User: An aspartate sits on a helix of my target, an acidic side chain amid a largely hydrophobic patch. The target is the UPF0102 protein MRAB57_5429 from Mycobacteriaceae, possibly just one domain of it, and the binder is a nanobody.

Target sequence: MTTLKAMSRIQLGAMGEALAADHLRAMGLRILHRNWRCRHGELDVIACDDARRTVVFVEVKTRTGDAFGGLAYAVTERKVRRLRRLAGLWLAGQDDGWAAVRLDVIGVRLAQDRVPVITHLQGIG

Starting nanobody: QVQLQESGGGLVQAGGSLRLSCAASGRTPRILAMGWFRQAPGKEREFVAAIYRSAGLSYDADSVKGRFAISRDNAKNTVYLQMNSLKPEDTAVYYCAAINTVGNVLTEENYNYWGQGTQVTVSS

The two are predicted to dock like this:
């Protein structure tokens, strides 16, 4: 059994991202990159839907307890513009072409003695 | 799809230990978590333990807490249930199951794939 109380913020974030990546794979997406960084920021998870030739850029937010507020803060106009800019920078470094680009947010709520709750907002931009 | 094969069941004396294995094959990247359920004769099937594929999260039923431990070997697509301090009340058919969608891993109805079961019998 894993104890959330003993985990650092970095360890909790890594657990949330692992759950999000598993969720994306369970949906049939292929993970292209995790924790891609550039001088302007970072992208948490980059995945693709091969059947639709769609690349999906996923922001993962992990929290503990019953945090007030939700994923609505992740869909702000400013946040979407930042994600879209970072997505463009990643794409510029690739030789592959995709028919579509999608931005997603996955919220992972971790709580001691309860199963995690995964909330997936697809197409936020 | 996904096929699940349990092994490791058998007869053991009370206080003893047993390790169950469940090997997954087929479309295993679709698996979010794997778990164990058990069904004693004349009783409903009940949750025993579950573990997420990549995250370090696992859950145990209160009735087995501290005695059973679930673990995984992702390279072999296999989960294990280490059962210690076994009691006659643990006698049951143990089923391996896998879930491939977001859902409560404690809830049997969310599991998409099931093994055939392996008998565990604990004698006094």
């Amino acid at each position: 059994m894993t104890t959330l109380k003993a985990m650092s913020r970095i360890q909790l974030g890594a657990m949330g991202e692992a759950l999000a990546a598993d969720h994306l794979r369970a949906m049939g997406l292929r993970i292209l990159h995790r924790n891609w960084r550039c001088r302007h920021g970072e992208l948490d998870v980059i995945a693709c839907d091969d059947a639709r030739r769609t690349v999906v850029f996923v922001e993962v937010k992990t929290r503990t307890g019953d945090a007030f507020g939700g994923l609505a803060y992740a869909v702000t106009e400013r946040k979407v513009r930042r994600l879209r800019r970072l997505a463009g920078l990643w794409l510029a470094g690739q030789d592959d072409g995709w028919a579509a680009v999608r931005l997603d947010v996955i919220g992972v709520r971790l709580a001691q003695d309860r199963v995690p709750v995964i909330t997936h907002l697809q197409g936020i931009g | 799809q996904v096929q699940l094969q349990e092994s490791g069941g058998g007869l053991v004396q009370a206080g003893g230990s047993l390790r169950l294995s469940c090997a997954a094959s087929g479309r295993t990247p679709r698996i979010l978590a794997m778990g164990w359920f058990r069904q004693a004769p004349g009783k409903e099937r009940e949750f025993v333990a579950a573990i997420y594929r990549s995250a370090g999260l696992s859950y145990d039923a209160d009735s087995v807490k501290g005695r059973f431990a679930i673990s995984r070997d992702n390279a072999k697509n296999t989960v294990y249930l280490q059962m210690n301090s076994l009691k006659p009340e643990d006698t049951a058919v143990y089923y391996c199951a896998a879930i491939n969608t977001v859902g409560n891993v404690l809830t049997e109805e969310n599991y998409n794939y099931w093994g055939q079961g392996t008998q565990v019998t604990v004698s006094s």

How do they meet?

Expert: Every structure and binding outcome here is a computed prediction, with no experiment behind it. Numbering is sequential along each chain, with no antibody scheme.

That aspartate is the target's D22, and the binder's S54 hydrogen-bonds to it through both backbone and side chain. Elsewhere in CDR2, Y52, A55, L57 and Y59 cover the target's M15, L19 and R114 to P116 loop. CDR1 reaches the target's D22 and G28, and CDR3 lies against its H23, V115 and I118.

User: What does R53A do in the binder's CDR2?

Expert: Predicted affinity decreases sharply. The arginine only grazes the target's D22, yet with alanine the complex cannot be modelled reliably. So light a contact hardly explains the loss, though attraction between the opposite charges may contribute.

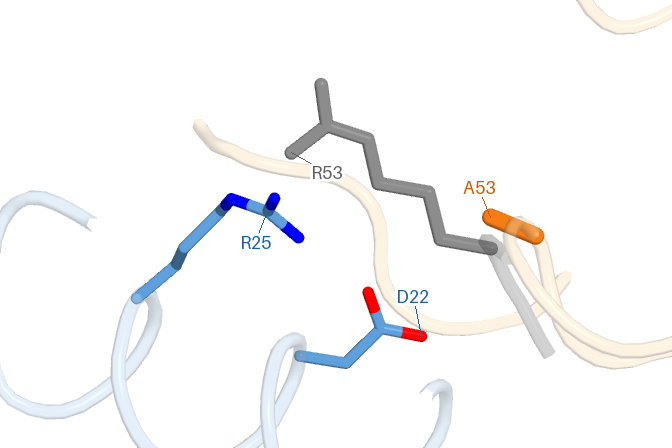
R53A is shown near the target's D22 and R25, with the old side chain gray, the new one orange and target residues blue. Throughout, dashed lines are the polar contacts of just the one model drawn; the text follows the consensus of the predictions, so the two can differ.

User: And Y52F, next door?

Expert: This candidate underperforms the starting design in silico. The tyrosine rests against the target's L19 and P116, while the phenylalanine version has no dependable placement. Only a hydroxyl is removed, and it has no evident hydrogen bond to the target, so the cause is unclear.

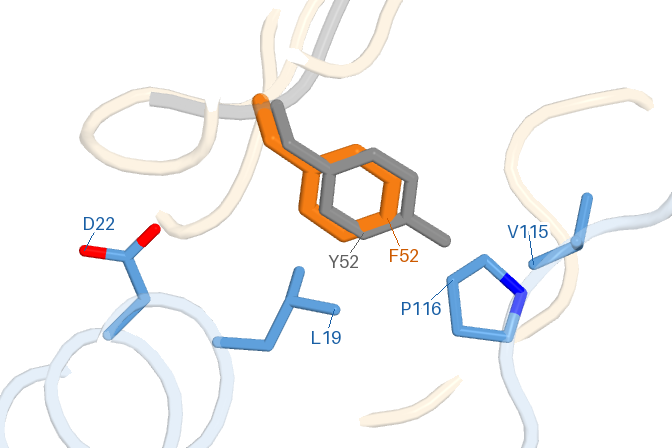
Y52F is shown with the target's L19, D22, V115 and P116.

User: What about T28V in CDR1?

Expert: Predicted affinity is essentially unchanged. Neither threonine nor the similarly shaped valine makes lasting contact with the target, which probably explains the indifference. The starting design remains the current lead.

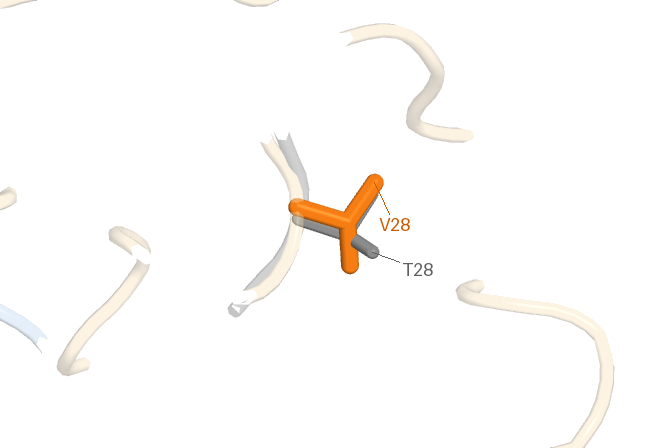
T28V is shown, with no target residue near enough to draw.

User: How does P29E fare in the same loop?

Expert: It is predicted to bind more tightly, and it becomes the current lead. Proline and glutamate both just brush the target's R25 and A26, but the binder's R53 now sits close to R25, a like charge. The glutamate might offset that positive charge, or losing proline might let the loop settle differently. The contacts establish neither.

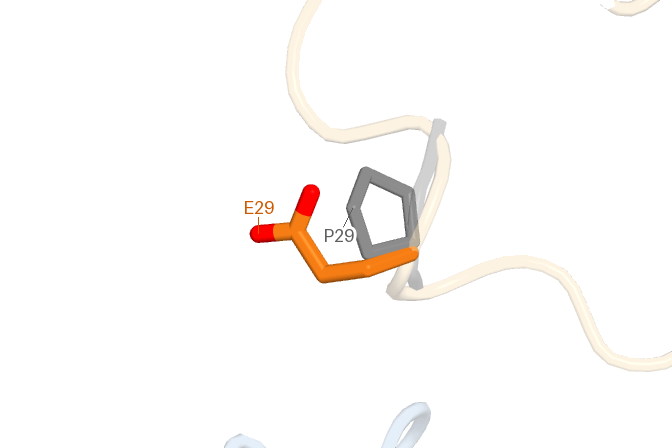
P29E is shown, with no target residue close enough to appear.

User: What happens to R53A with E29 in place?

Expert: The replacement is expected to hurt the current lead. Here the arginine lies against the target's D22, whereas alanine scarcely reaches it. Removing the charge beside the target's R25 apparently does not make up for that loss.

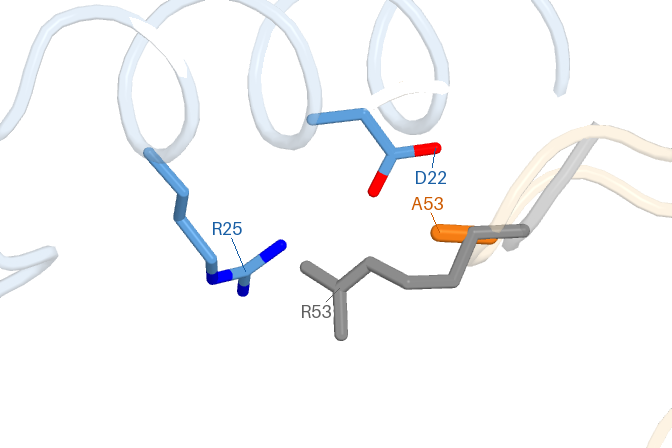
R53A is shown on the E29 background, beside the target's D22 and R25.

User: What about L57A in CDR2?

Expert: The candidate is predicted to bind far more weakly. Leucine spans the target's M15 and P116, and with alanine no trustworthy binding arrangement emerges. A methyl group is probably too short to fill the space between these nonpolar residues.

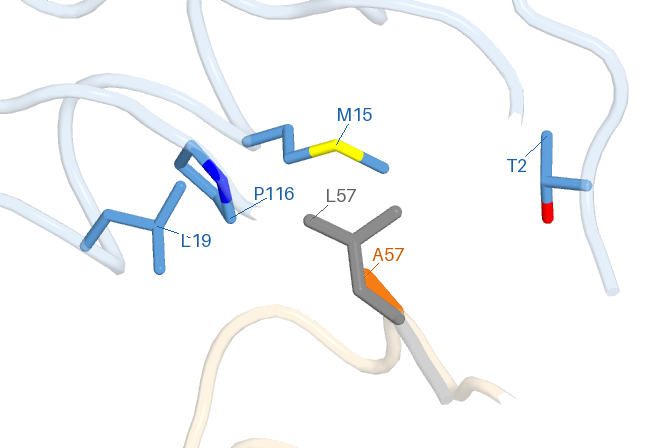
L57A is shown with the target's T2, M15, L19 and P116.

User: How does Y52R compare with the current lead?

Expert: It underperforms badly in silico. The tyrosine ring covers the target's L19 and P116, and the arginine version cannot be docked with confidence. A flexible, charged side chain likely suits that surface poorly. Since phenylalanine also falls short, the position seems to favor tyrosine specifically.

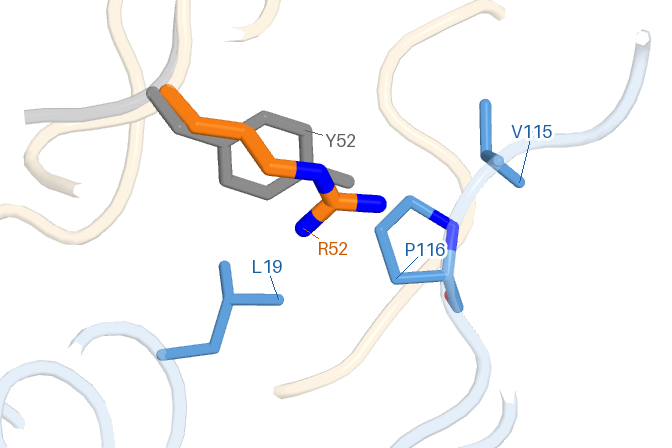
Y52R, laid onto the earlier design's pose, is shown with the target's L19, V115 and P116.

User: And Y59D, at the far end of CDR2?

Expert: Predicted affinity decreases steeply. The tyrosine lies across the target's M1, R114, V115 and P116 and hydrogen-bonds to the backbone of R114. With aspartate, the binding geometry is uncertain. Although an acid near an arginine sounds attractive, this short side chain presumably supplies neither the ring's broad surface nor its reach.

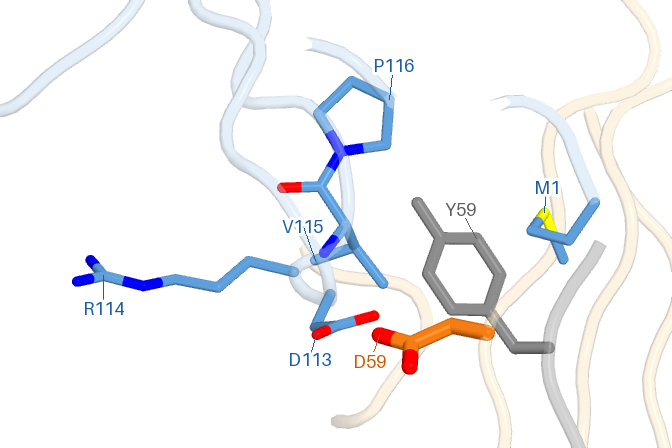
Y59D is shown with the target's M1, D113, R114, V115 and P116.

User: What does N104D do in CDR3?

Expert: It is predicted to bind more weakly. Both side chains rest on the target's V115, so packing alone does not explain the difference. Their shapes are nearly identical, which suggests a cost for holding a negative charge against a hydrophobic residue.

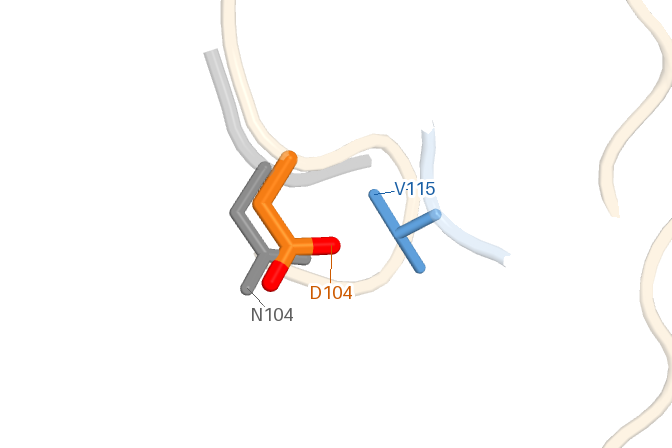
N104D is shown beside the target's V115.

User: Back in CDR2, what about L57F?

Expert: This replacement is expected to hurt a great deal. Phenylalanine keeps leucine's contacts with the target's M15 and P116 and also reaches L110, but the binder's R53 loses its packing against the target's D22. The ring may shift the loop out of position. Taken with the alanine result, that suggests a space sized for leucine.

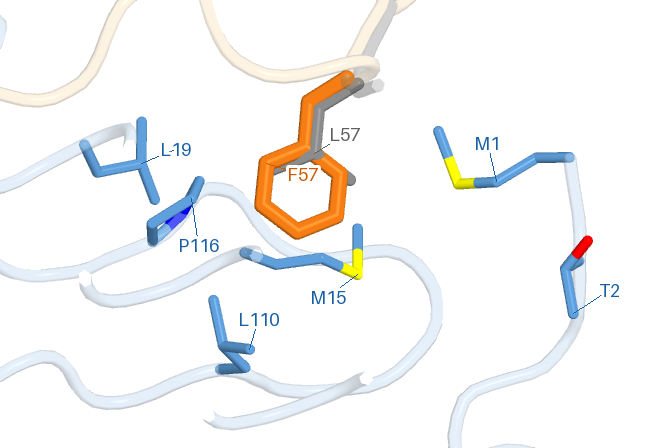
L57F is shown with the target's M1, T2, M15, L19, L110 and P116.

User: How does R53H do?

Expert: Predicted affinity decreases by a wide margin. Histidine still touches the target's D22 and avoids arginine's like-charge approach to R25, but the binder's R30 comes away from the target's G28. Merely touching D22 seems insufficient, perhaps because histidine is shorter and mostly neutral.

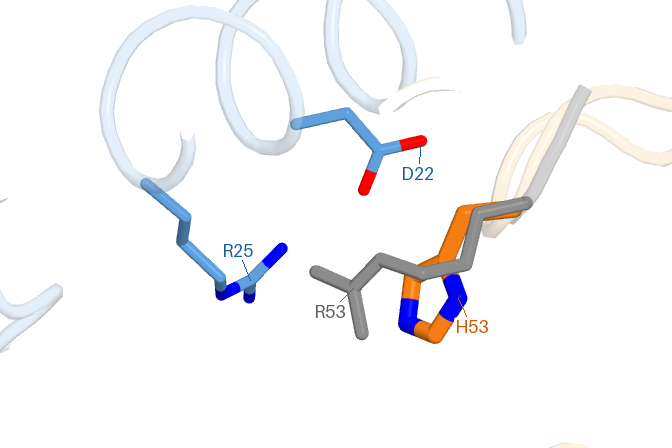
R53H is shown with the target's D22 and R25.

User: And R53M?

Expert: It underperforms the current lead heavily in silico. Arginine's contact with the target's D22 gives way to a complex with no reliable orientation. Methionine is long and flexible but uncharged, so all the replacements at this position are consistent with a need for arginine's charged tip near D22, even with the target's R25 nearby.

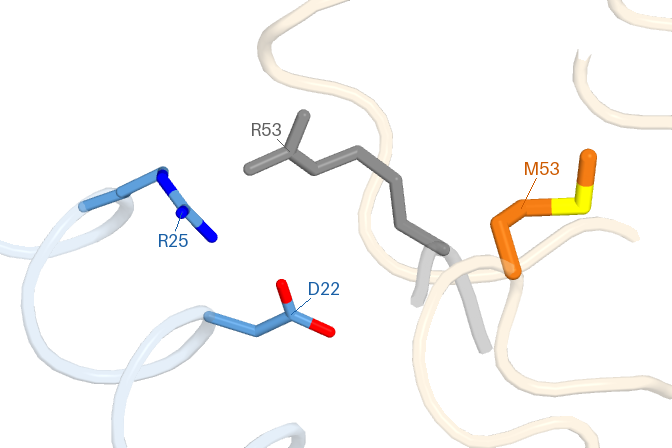
R53M is shown with the target's D22 and R25.

User: What does V102S do in CDR3?

Expert: Predicted affinity increases, making this candidate the current lead, with E29 retained. Valine presses on the target's H23 and I118, while serine keeps only the I118 contact. Less packing does not itself explain a gain, but a small polar group may sit more comfortably near the histidine.

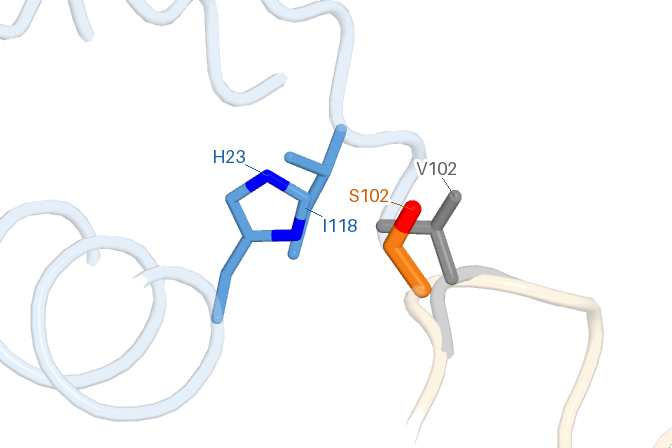
V102S is shown with the target's H23 and I118.

User: What about L32F in CDR1?

Expert: It outperforms the current lead in silico and takes its place, keeping E29 and S102. Leucine touches the target's D22 and H23, and phenylalanine extends that coverage to I118. The binder's R30 also gains a hydrogen bond to the backbone of the target's A26, and the binder's S102 now meets H23. The ring plausibly fills spare room and draws both loops snugly onto the helix.

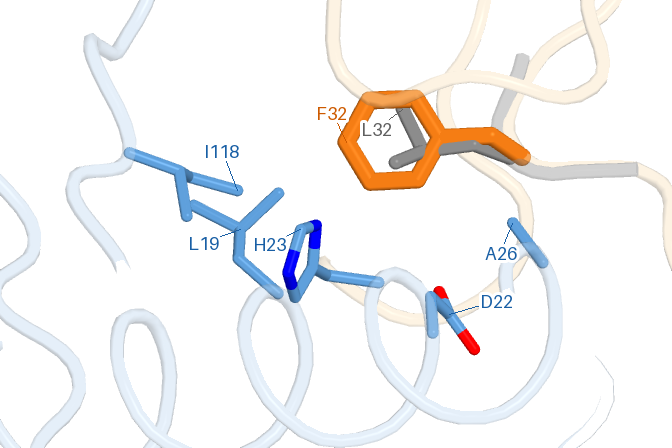
L32F is shown with the target's L19, D22, H23, A26 and I118.

User: And S58L in CDR2?

Expert: Predicted affinity holds steady, so the current lead keeps serine. Serine only skims the target's M1. Leucine settles against it, but the binder's Y59 loses its own contact with M1, so the two changes may cancel.

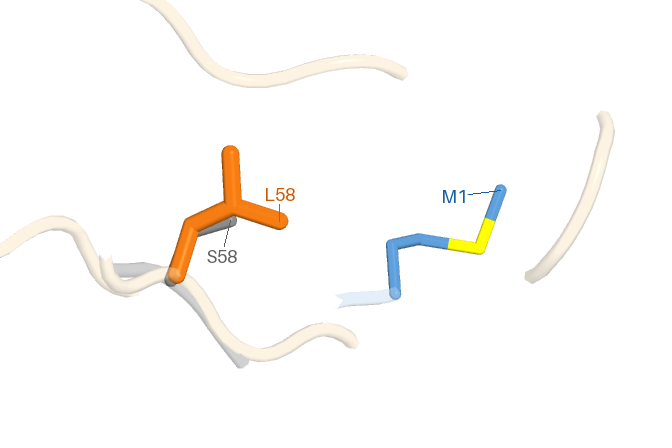
S58L is shown beside the target's M1.

User: How does N104S fare?

Expert: It performs about level with the current lead in silico and is not carried forward. Asparagine rests on the target's V115, whereas serine hardly touches it. That packing therefore seems to matter little, which fits the idea that aspartate's drawback here is its charge.

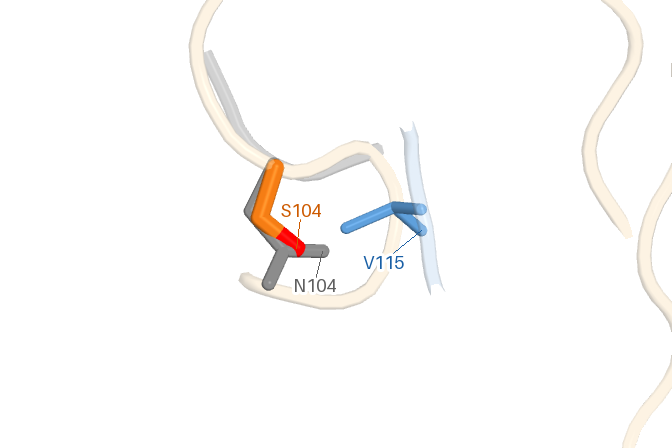
N104S is shown beside the target's V115.

User: What does R30T do in CDR1?

Expert: It is expected to make no real difference, and the current lead keeps arginine. The arginine lies against the target's A26 and G28 and hydrogen-bonds to the backbone of A26, while threonine only brushes R25 and A26. Those contacts appear dispensable, so that hydrogen bond is unlikely to be the main reason for the predicted benefit of L32F.

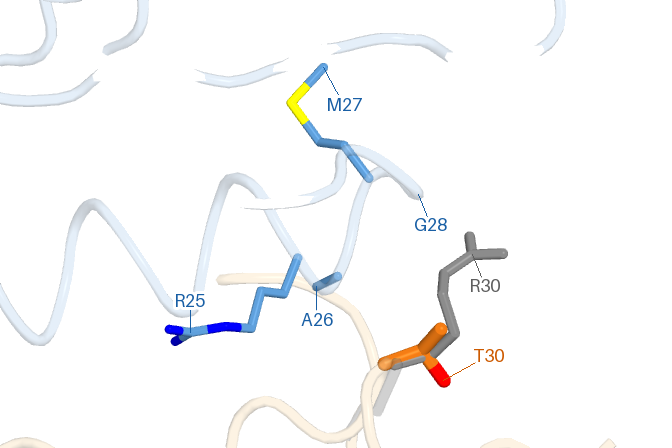
R30T is shown with the target's R25, A26, M27 and G28.

User: Which design comes out best overall?

Expert: The one carrying P29E, L32F and V102S. It is predicted to bind much more tightly than the starting nanobody, and its interface is modelled with confidence. In that model, the binder's S102 also hydrogen-bonds to the target's H23.

Final nanobody: QVQLQESGGGLVQAGGSLRLSCAASGRTERIFAMGWFRQAPGKEREFVAAIYRSAGLSYDADSVKGRFAISRDNAKNTVYLQMNSLKPEDTAVYYCAAINTSGNVLTEENYNYWGQGTQVTVSS

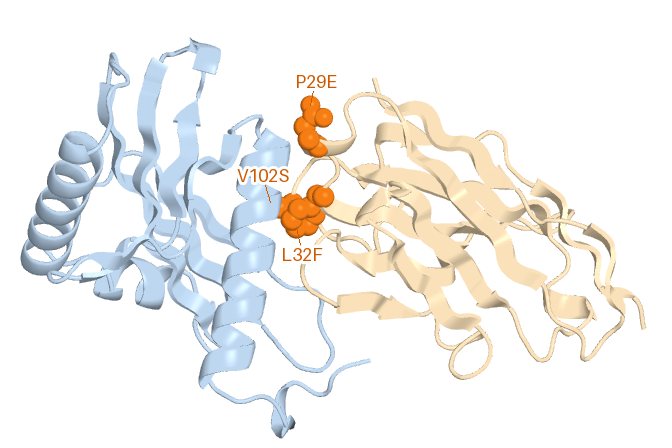
The whole final complex is shown with the target pale blue, the binder pale orange and the side chains that differ from the start as orange spheres.

User: So what does this target want from a binder?

Expert: The predictions favor a CDR2 core left intact. That means tyrosine at binder position 52 over the target's L19 and P116, arginine at 53 beside D22, leucine at 57 between M15 and P116, and tyrosine at 59 along the R114 to P116 loop. The binder's S54 hydrogen-bonds to the target's D22 in both the starting and final models, though no replacement tests it.

Around that core, they favor phenylalanine at binder position 32 and a small, polar serine at 102, both against the target's H23 and I118, with glutamate over proline at 29. Binder positions 28, 30 and 58 tolerate the replacements tried, and 104 accepts neutral asparagine or serine.

The changes to avoid, according to these predictions, are giving up either CDR2 tyrosine, removing the arginine at 53, making 57 smaller or bulkier, and placing an acid at 104 against the target's V115.